The target is a BTB domain-containing protein from Brassicaceae.

Target sequence: MATPTNKEHFSGGLAKVLAEKWQVDVMLKAKNSDEGSAISAHKLILASRSEVFKNMFELDEFKTSTKHVETITLSEMKHEELEAFVEFICSDGSMLSANVKQHARSLYLAADKYEILHLRDLCMQNRAYIFSEFVEFS

Starting minibinder sequence: SSERRKRQLIQYLRNFGYSEEQIRIIVKLLEILVELRKSPEVEKYKREFWKYVEKEKSKLDDATLEILINLLNRVLEQKRRAQ

Every structure and outcome described here is a computational prediction, and none is a measurement.

## Trial 1: R5 and V75

Problem: Binder R5, in helix 1, lies against target F134 and F137 and hydrogen-bonds to the F137 backbone. Binder V75, in helix 4, grazes target V135. How do R5→L and V75→W fare together?

Solution: The pair scores level with the parent sequence, here the starting design, and is not kept. L5 still meets both phenylalanines but cannot make the hydrogen bond, while W75 reaches target V135 and E136. Gains and losses may cancel, or each may matter little.

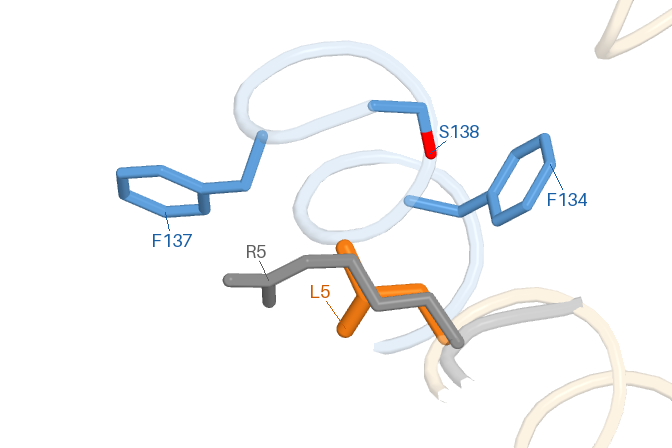
R5→L beside target F134, F137 and S138, with the old side chain gray, the new one orange and target residues blue. Here and below, any dashes link polar atoms that lie close in one sampled model; the text goes by what most predictions agree on, which may be fewer bonds.

## Trial 2: D61 and R74

Problem: Binder loop residue D61 only brushes target R127, and R74 in helix 4 has no steady partner. What follows from D61→E with R74→F?

Solution: Predicted affinity is essentially unchanged, so the parent sequence stands. The longer E61 forms salt bridges with target R105 and R127, while F74 finds no lasting contact. The new charge pairing brings no net benefit in this combination.

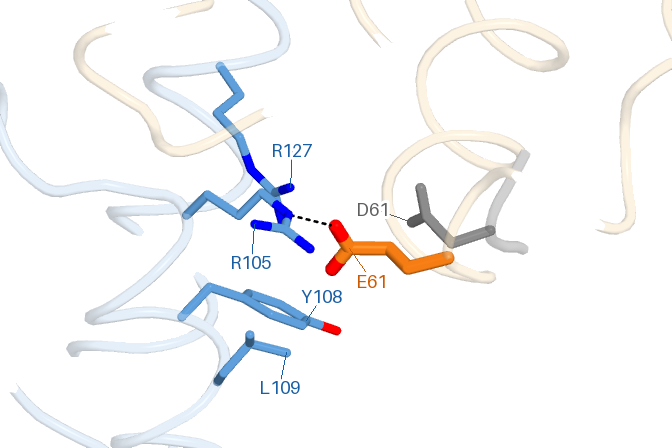
D61→E with target R105, Y108, L109 and R127.

## Trial 3: E3, R5, F16 and V53

Problem: In binder helix 1, F16 rests on target A104, R105 and R127, and R5 on target F134 and F137. Binder E3 and V53 make no steady target contact. What do E3→A, R5→I, F16→M and V53→L do?

Solution: The set is predicted to be tolerated, without advantage, and is dropped. I5 retains only target F134 and M16 only target R127, while binder G17, Y18 and D61 engage target R105. These new contacts may offset the lost ones.

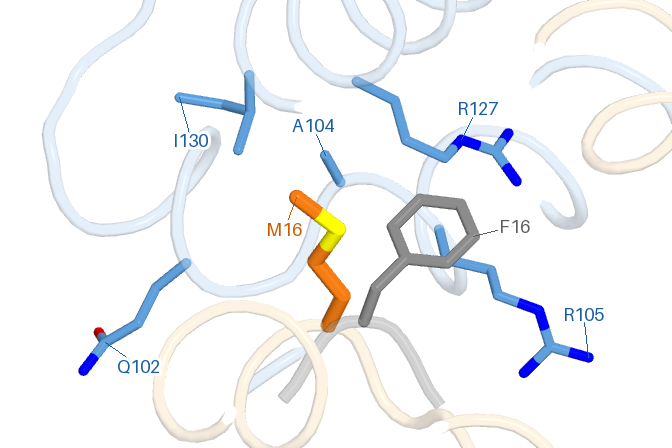
F16→M with target Q102, A104, R105, R127 and I130.

## Trial 4: S2 and A82

Problem: S2 and A82 sit at opposite ends of the binder chain, neither in steady contact with the target. Do S2→R and A82→S matter?

Solution: The variant ties with the parent sequence in silico and is set aside. R2 reaches target S138, and binder K38 hydrogen-bonds to that residue's backbone. S138 ends the target chain, where contacts are probably worth little.

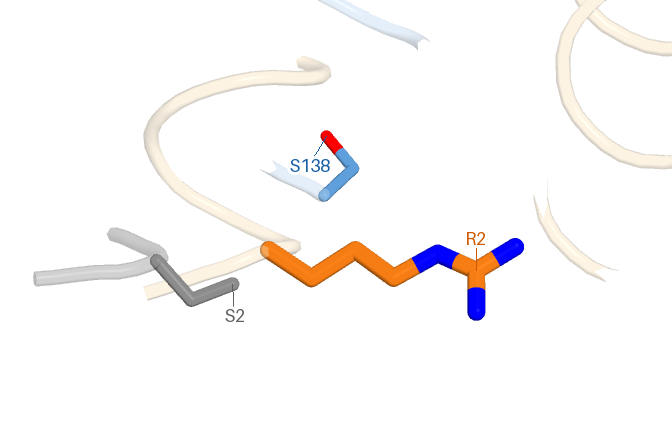
S2→R near target S138.

## Trial 5: F16 and Q22

Problem: Binder F16 lies on target A104, R105 and R127, while Q22 in helix 2 has no stable partner. How does F16→M with Q22→E compare?

Solution: It is superior by the score and becomes the parent sequence. M16 rests on target R127 and I130, and its backbone hydrogen-bonds to target S106. E22 forms a salt bridge with target R105, which binder G17 and Y18 also engage. Flexible methionine may let the backbone settle closer, but F16→M brought no gain among the changes of trial 3, so neither change earns sole credit.

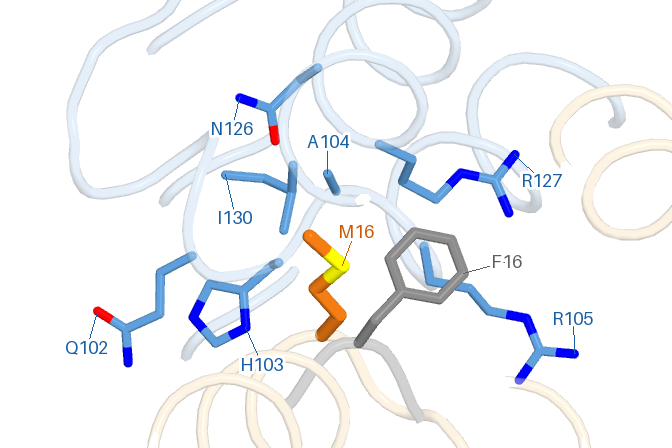
F16→M among target Q102, H103, A104, R105, N126, R127 and I130.

## Trial 6: L71

Problem: Binder L71, in helix 4, sits against target F131, S132 and V135. What is the effect of L71→T?

Solution: Predicted affinity holds steady, and the parent sequence keeps leucine. The shorter, more polar threonine only skims those residues, which suggests that close packing here is dispensable.

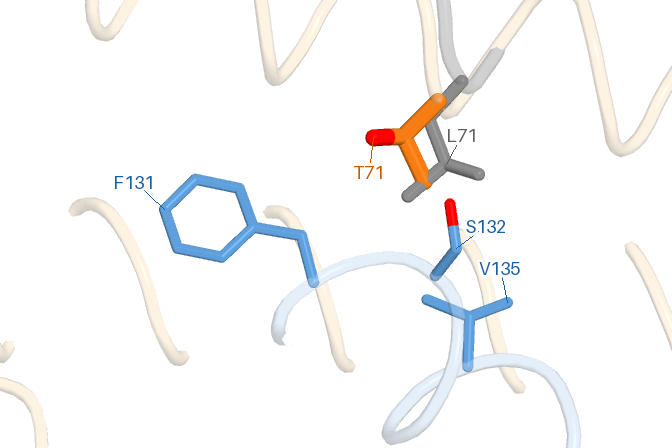
L71→T facing target F131, S132 and V135.

## Trial 7: D61

Problem: In the current parent sequence, binder D61 forms salt bridges with target R105 and R127. What does D61→E do alone?

Solution: It outperforms the parent sequence in silico and is carried forward. E61 has the same partners, so the contacts do not explain the gain, though an extra methylene may allow a more relaxed reach to the arginines. Its lack of benefit in trial 2 could reflect the earlier background or the accompanying R74→F.

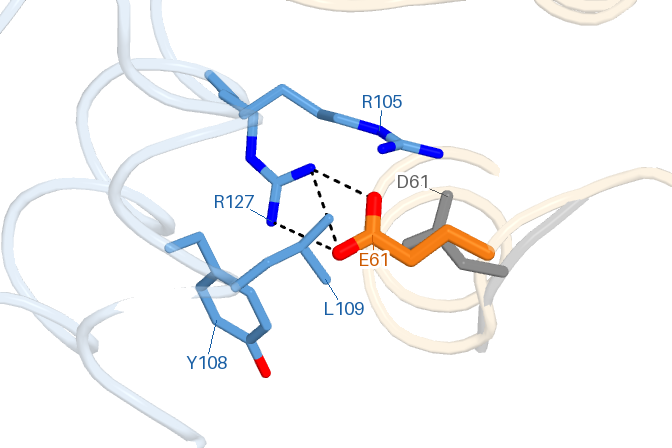
D61→E beside target R105, Y108, L109 and R127.

## Trial 8: K6, Y12, E22 and L30

Problem: In binder helix 1, K6 grazes target F134 and Y12 leans on target I130. In helix 2, E22 pairs with target R105, and L30 covers target F131, F134 and V135. How do K6→A, Y12→I, E22→K and L30→N fare?

Solution: The variant scores far below the parent sequence and is discarded. K22 puts positive charge near target R105, and polar N30 keeps only target F134. I12 shifts to F134, and binder M16 loses backbone hydrogen bonds to target R105 and S106. Charge repulsion and poorer hydrophobic cover are plausible causes, though neither is isolated.

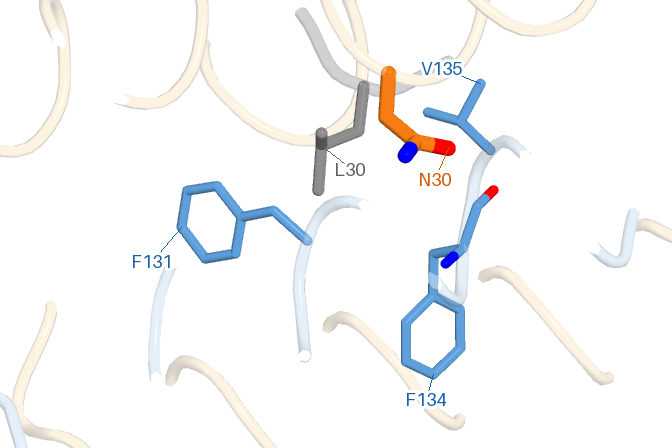
L30→N against target F131, F134 and V135.

## Trial 9: G17 and I67

Problem: Binder loop residue G17 lightly touches target R105 and S106. I67, in helix 4, nestles among target M124, R127, A128 and F131. What happens with G17→T and I67→W?

Solution: Predicted affinity is much lower, and both changes are rejected. No reliable bound arrangement emerges, so new contacts cannot be described. Tryptophan may be too large for the isoleucine's niche, or threonine may disturb a turn that relies on glycine's flexibility.

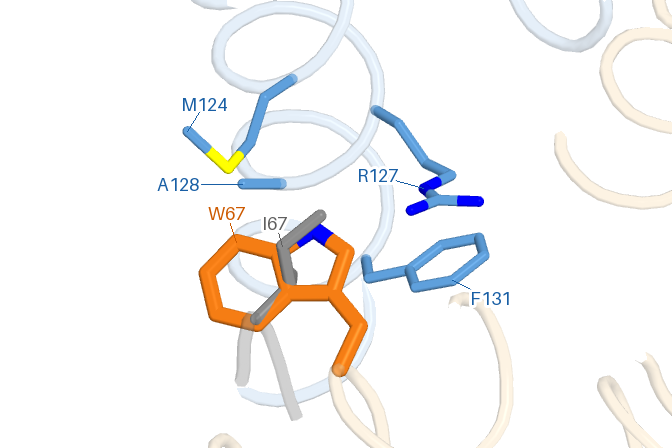
I67→W with target M124, R127, A128 and F131.

## Trial 10: R5

Problem: Binder R5 hydrogen-bonds to the backbone of target F137 and lies along F137 and S138. What does R5→A do?

Solution: The change is predicted to be tolerated, with no gain, so arginine stays. A5 is left with glancing contacts to target F134 and S138. As trials 1 and 3 also suggest, the hydrogen bond seems to contribute little.

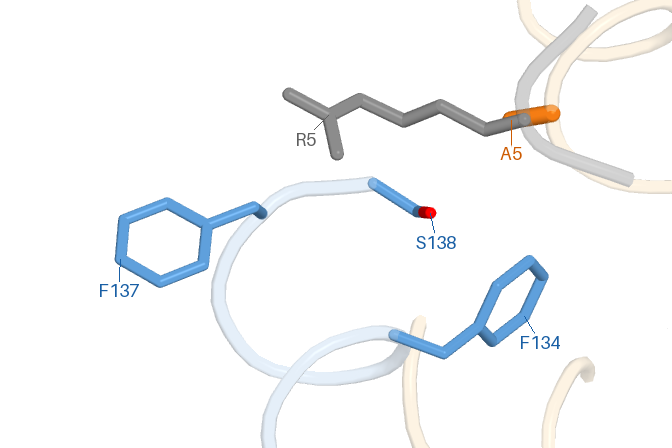
R5→A near target F134, F137 and S138.

## Trial 11: A63

Problem: Binder A63, early in helix 4, touches target Y108 and M124. How does A63→G compare?

Solution: The two are about equal by the score, and alanine is retained. G63 hardly reaches the target, while binder E61 trades its salt bridge with target R105 for contact with Y108. The methyl group appears nonessential, perhaps because nearby residues adjust.

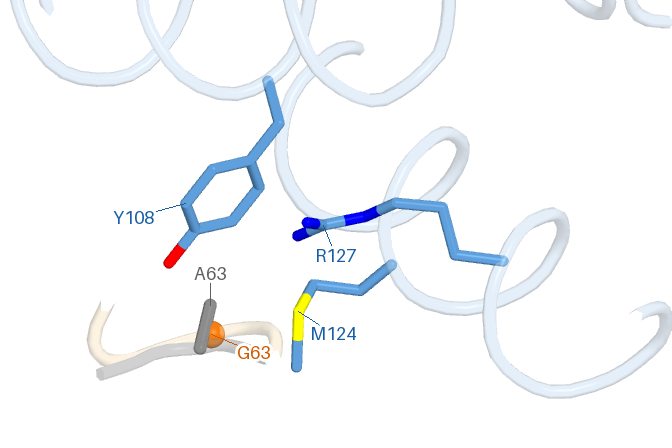
A63→G with target Y108, M124 and R127.

## Trial 12: Y12, E22, R24 and L71

Problem: Binder Y12 touches target I130, E22 pairs with target R105, and L71 meets target F131, S132 and V135. Binder R24, in helix 2, has no steady partner. What comes of Y12→Q, E22→D, R24→E and L71→T?

Solution: Predicted affinity is higher, and all four changes enter the parent sequence. Q12 still touches target I130, D22 loses the salt bridge, E24 makes no stable contact and T71 makes only faint ones. Binder G17 regains a backbone hydrogen bond to target R105, but overall the contacts explain little. L71→T alone was neutral, which points to the other changes or the combination. A more negative binder may suit this arginine-bearing surface.

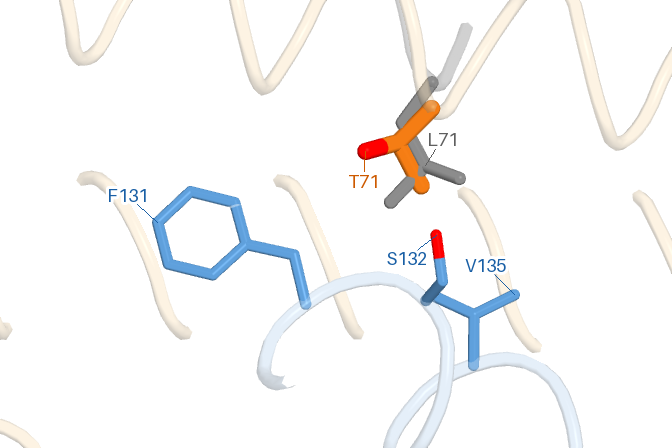
L71→T beside target F131, S132 and V135.

## Trial 13: L13 and L33

Problem: Binder L13, in helix 1, just brushes target F131, and L33, in helix 2, rests on target V135. What is the result of L13→F with L33→F?

Solution: The variant scores alongside the parent sequence and is not adopted. F13 meets target I130 and F131, and F33 stays on V135. However, binder L30 loses target V135 and binder T64 loses target F131, so the rings may merely redistribute the packing.

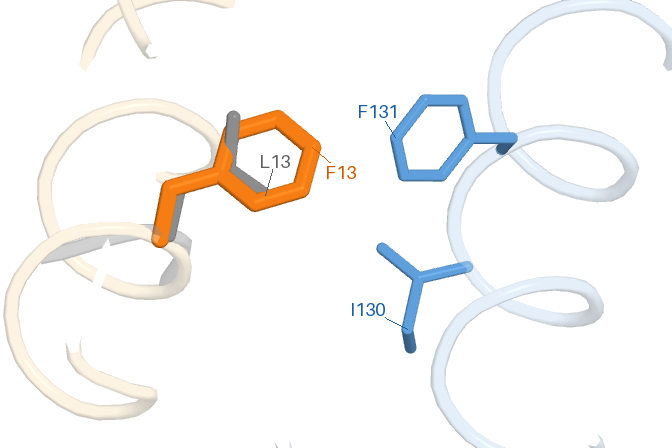
L13→F next to target I130 and F131.

## Trial 14: R37

Problem: Binder R37, in helix 2, hydrogen-bonds to the backbones of target V135 and S138 and lies against E136. How does R37→F fare?

Solution: It performs much like the parent sequence in silico, which keeps R37. The ring lies on target V135 and E136, and binder Q78 also reaches E136. Added packing may compensate for the missing hydrogen bonds.

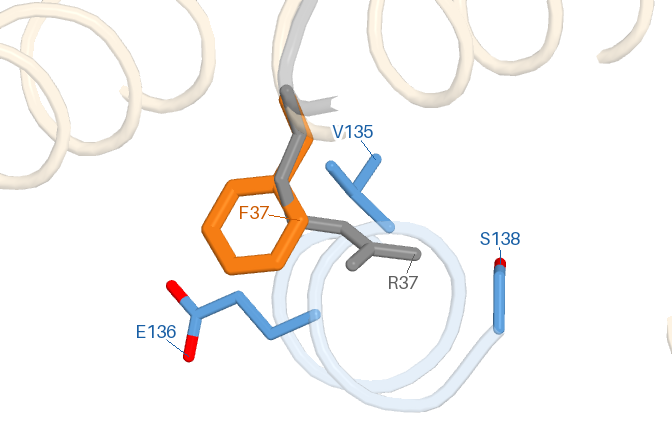
R37→F with target V135, E136 and S138.

## Trial 15: R5

Problem: Binder R5 still touches target F137 and hydrogen-bonds to its backbone. What does R5→A do in the present background?

Solution: Once more predicted affinity hardly moves, and the change is left behind. A5 only skims target F134 and S138, supporting the inference that this edge of the interface is forgiving.

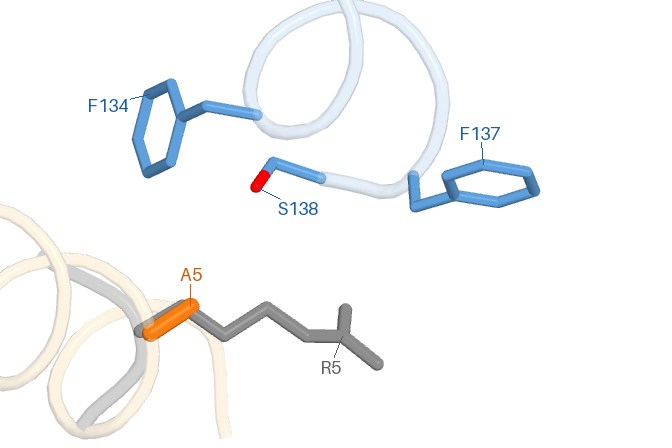
R5→A alongside target F134, F137 and S138.

## Trial 16: R37, T64, E66 and L68

Problem: Binder R37 hydrogen-bonds to the backbones of target V135 and S138. In binder helix 4, T64 hydrogen-bonds to target R127, E66 touches target M124, and both T64 and L68 meet target F131. What do R37→M, T64→I, E66→F and L68→E do?

Solution: The set is predicted to be severely damaging and is rejected. The model cannot place the binder with confidence. Since position 37 tolerates phenylalanine, helix 4 is the likelier source: I64 lacks the hydroxyl for target R127, F66 removes a negative charge, and E68 puts one where leucine met target F131. Their separate effects are unknown.

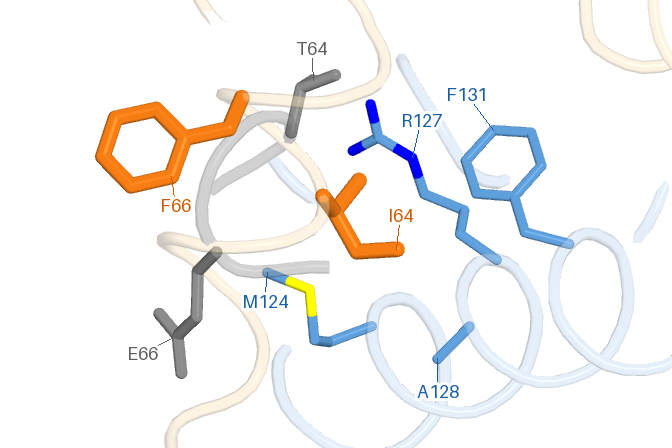
T64→I and E66→F with target M124, R127, A128 and F131.

## Trial 17: N15

Problem: Binder N15, in helix 1, hydrogen-bonds through its backbone to target H103. What is the effect of N15→Q?

Solution: The score shows no real difference, so N15 remains. Q15 rests on target Q102, and binder Y18 gains packing against target R127. These small shifts suggest that either amide fits.

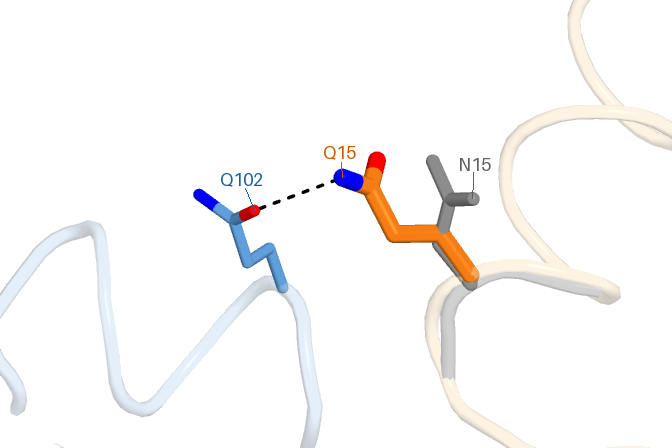
N15→Q near target Q102.

## The final design and the target's preferences

The best design is that of trial 12. It carries Y12→Q, F16→M, Q22→D, R24→E, D61→E and L71→T, and scores far above the starting design, with a confidently predicted interface.

Final minibinder sequence: SSERRKRQLIQQLRNMGYSEEDIEIIVKLLEILVELRKSPEVEKYKREFWKYVEKEKSKLEDATLEILINTLNRVLEQKRRAQ

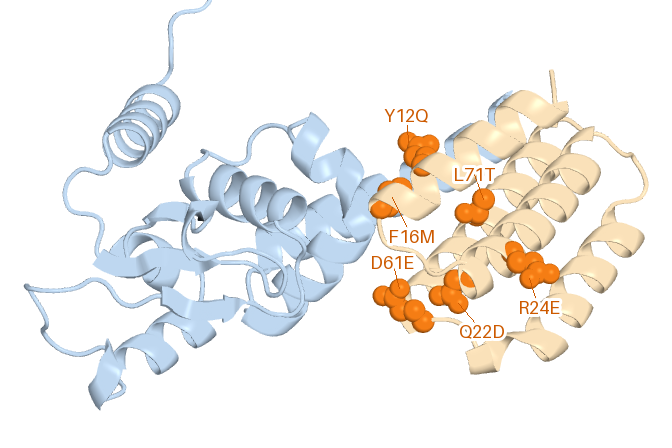
The final complex, with the target pale blue, the binder pale orange and side chains that differ from the start as orange spheres.

The predictions favor hydrophobic cover for target F131, F134 and V135, supplied by binder L9, I26, L30, L33, V34 and L68, with I67 fitted among target M124, R127, A128 and F131. Around target R105 and R127, they favor acidic and hydrogen-bonding partners. Binder E61, the only individually demonstrated gain, bridges both arginines, while Y18 and T64 hydrogen-bond to R127. The backbones of binder M16 and G17 bond to the target around R105 and S106.

Binder positions 5, 15, 37, 63 and 71 tolerate the substitutions tried there singly, and extra aromatic bulk at 13, 33 or 75 brings no predicted gain. The features to avoid are inferred from grouped changes and so remain tentative: positive charge at binder position 22, polar or charged side chains at 30 and 68, larger residues at 17 and 67, and hydrophobic replacements for T64 and E66.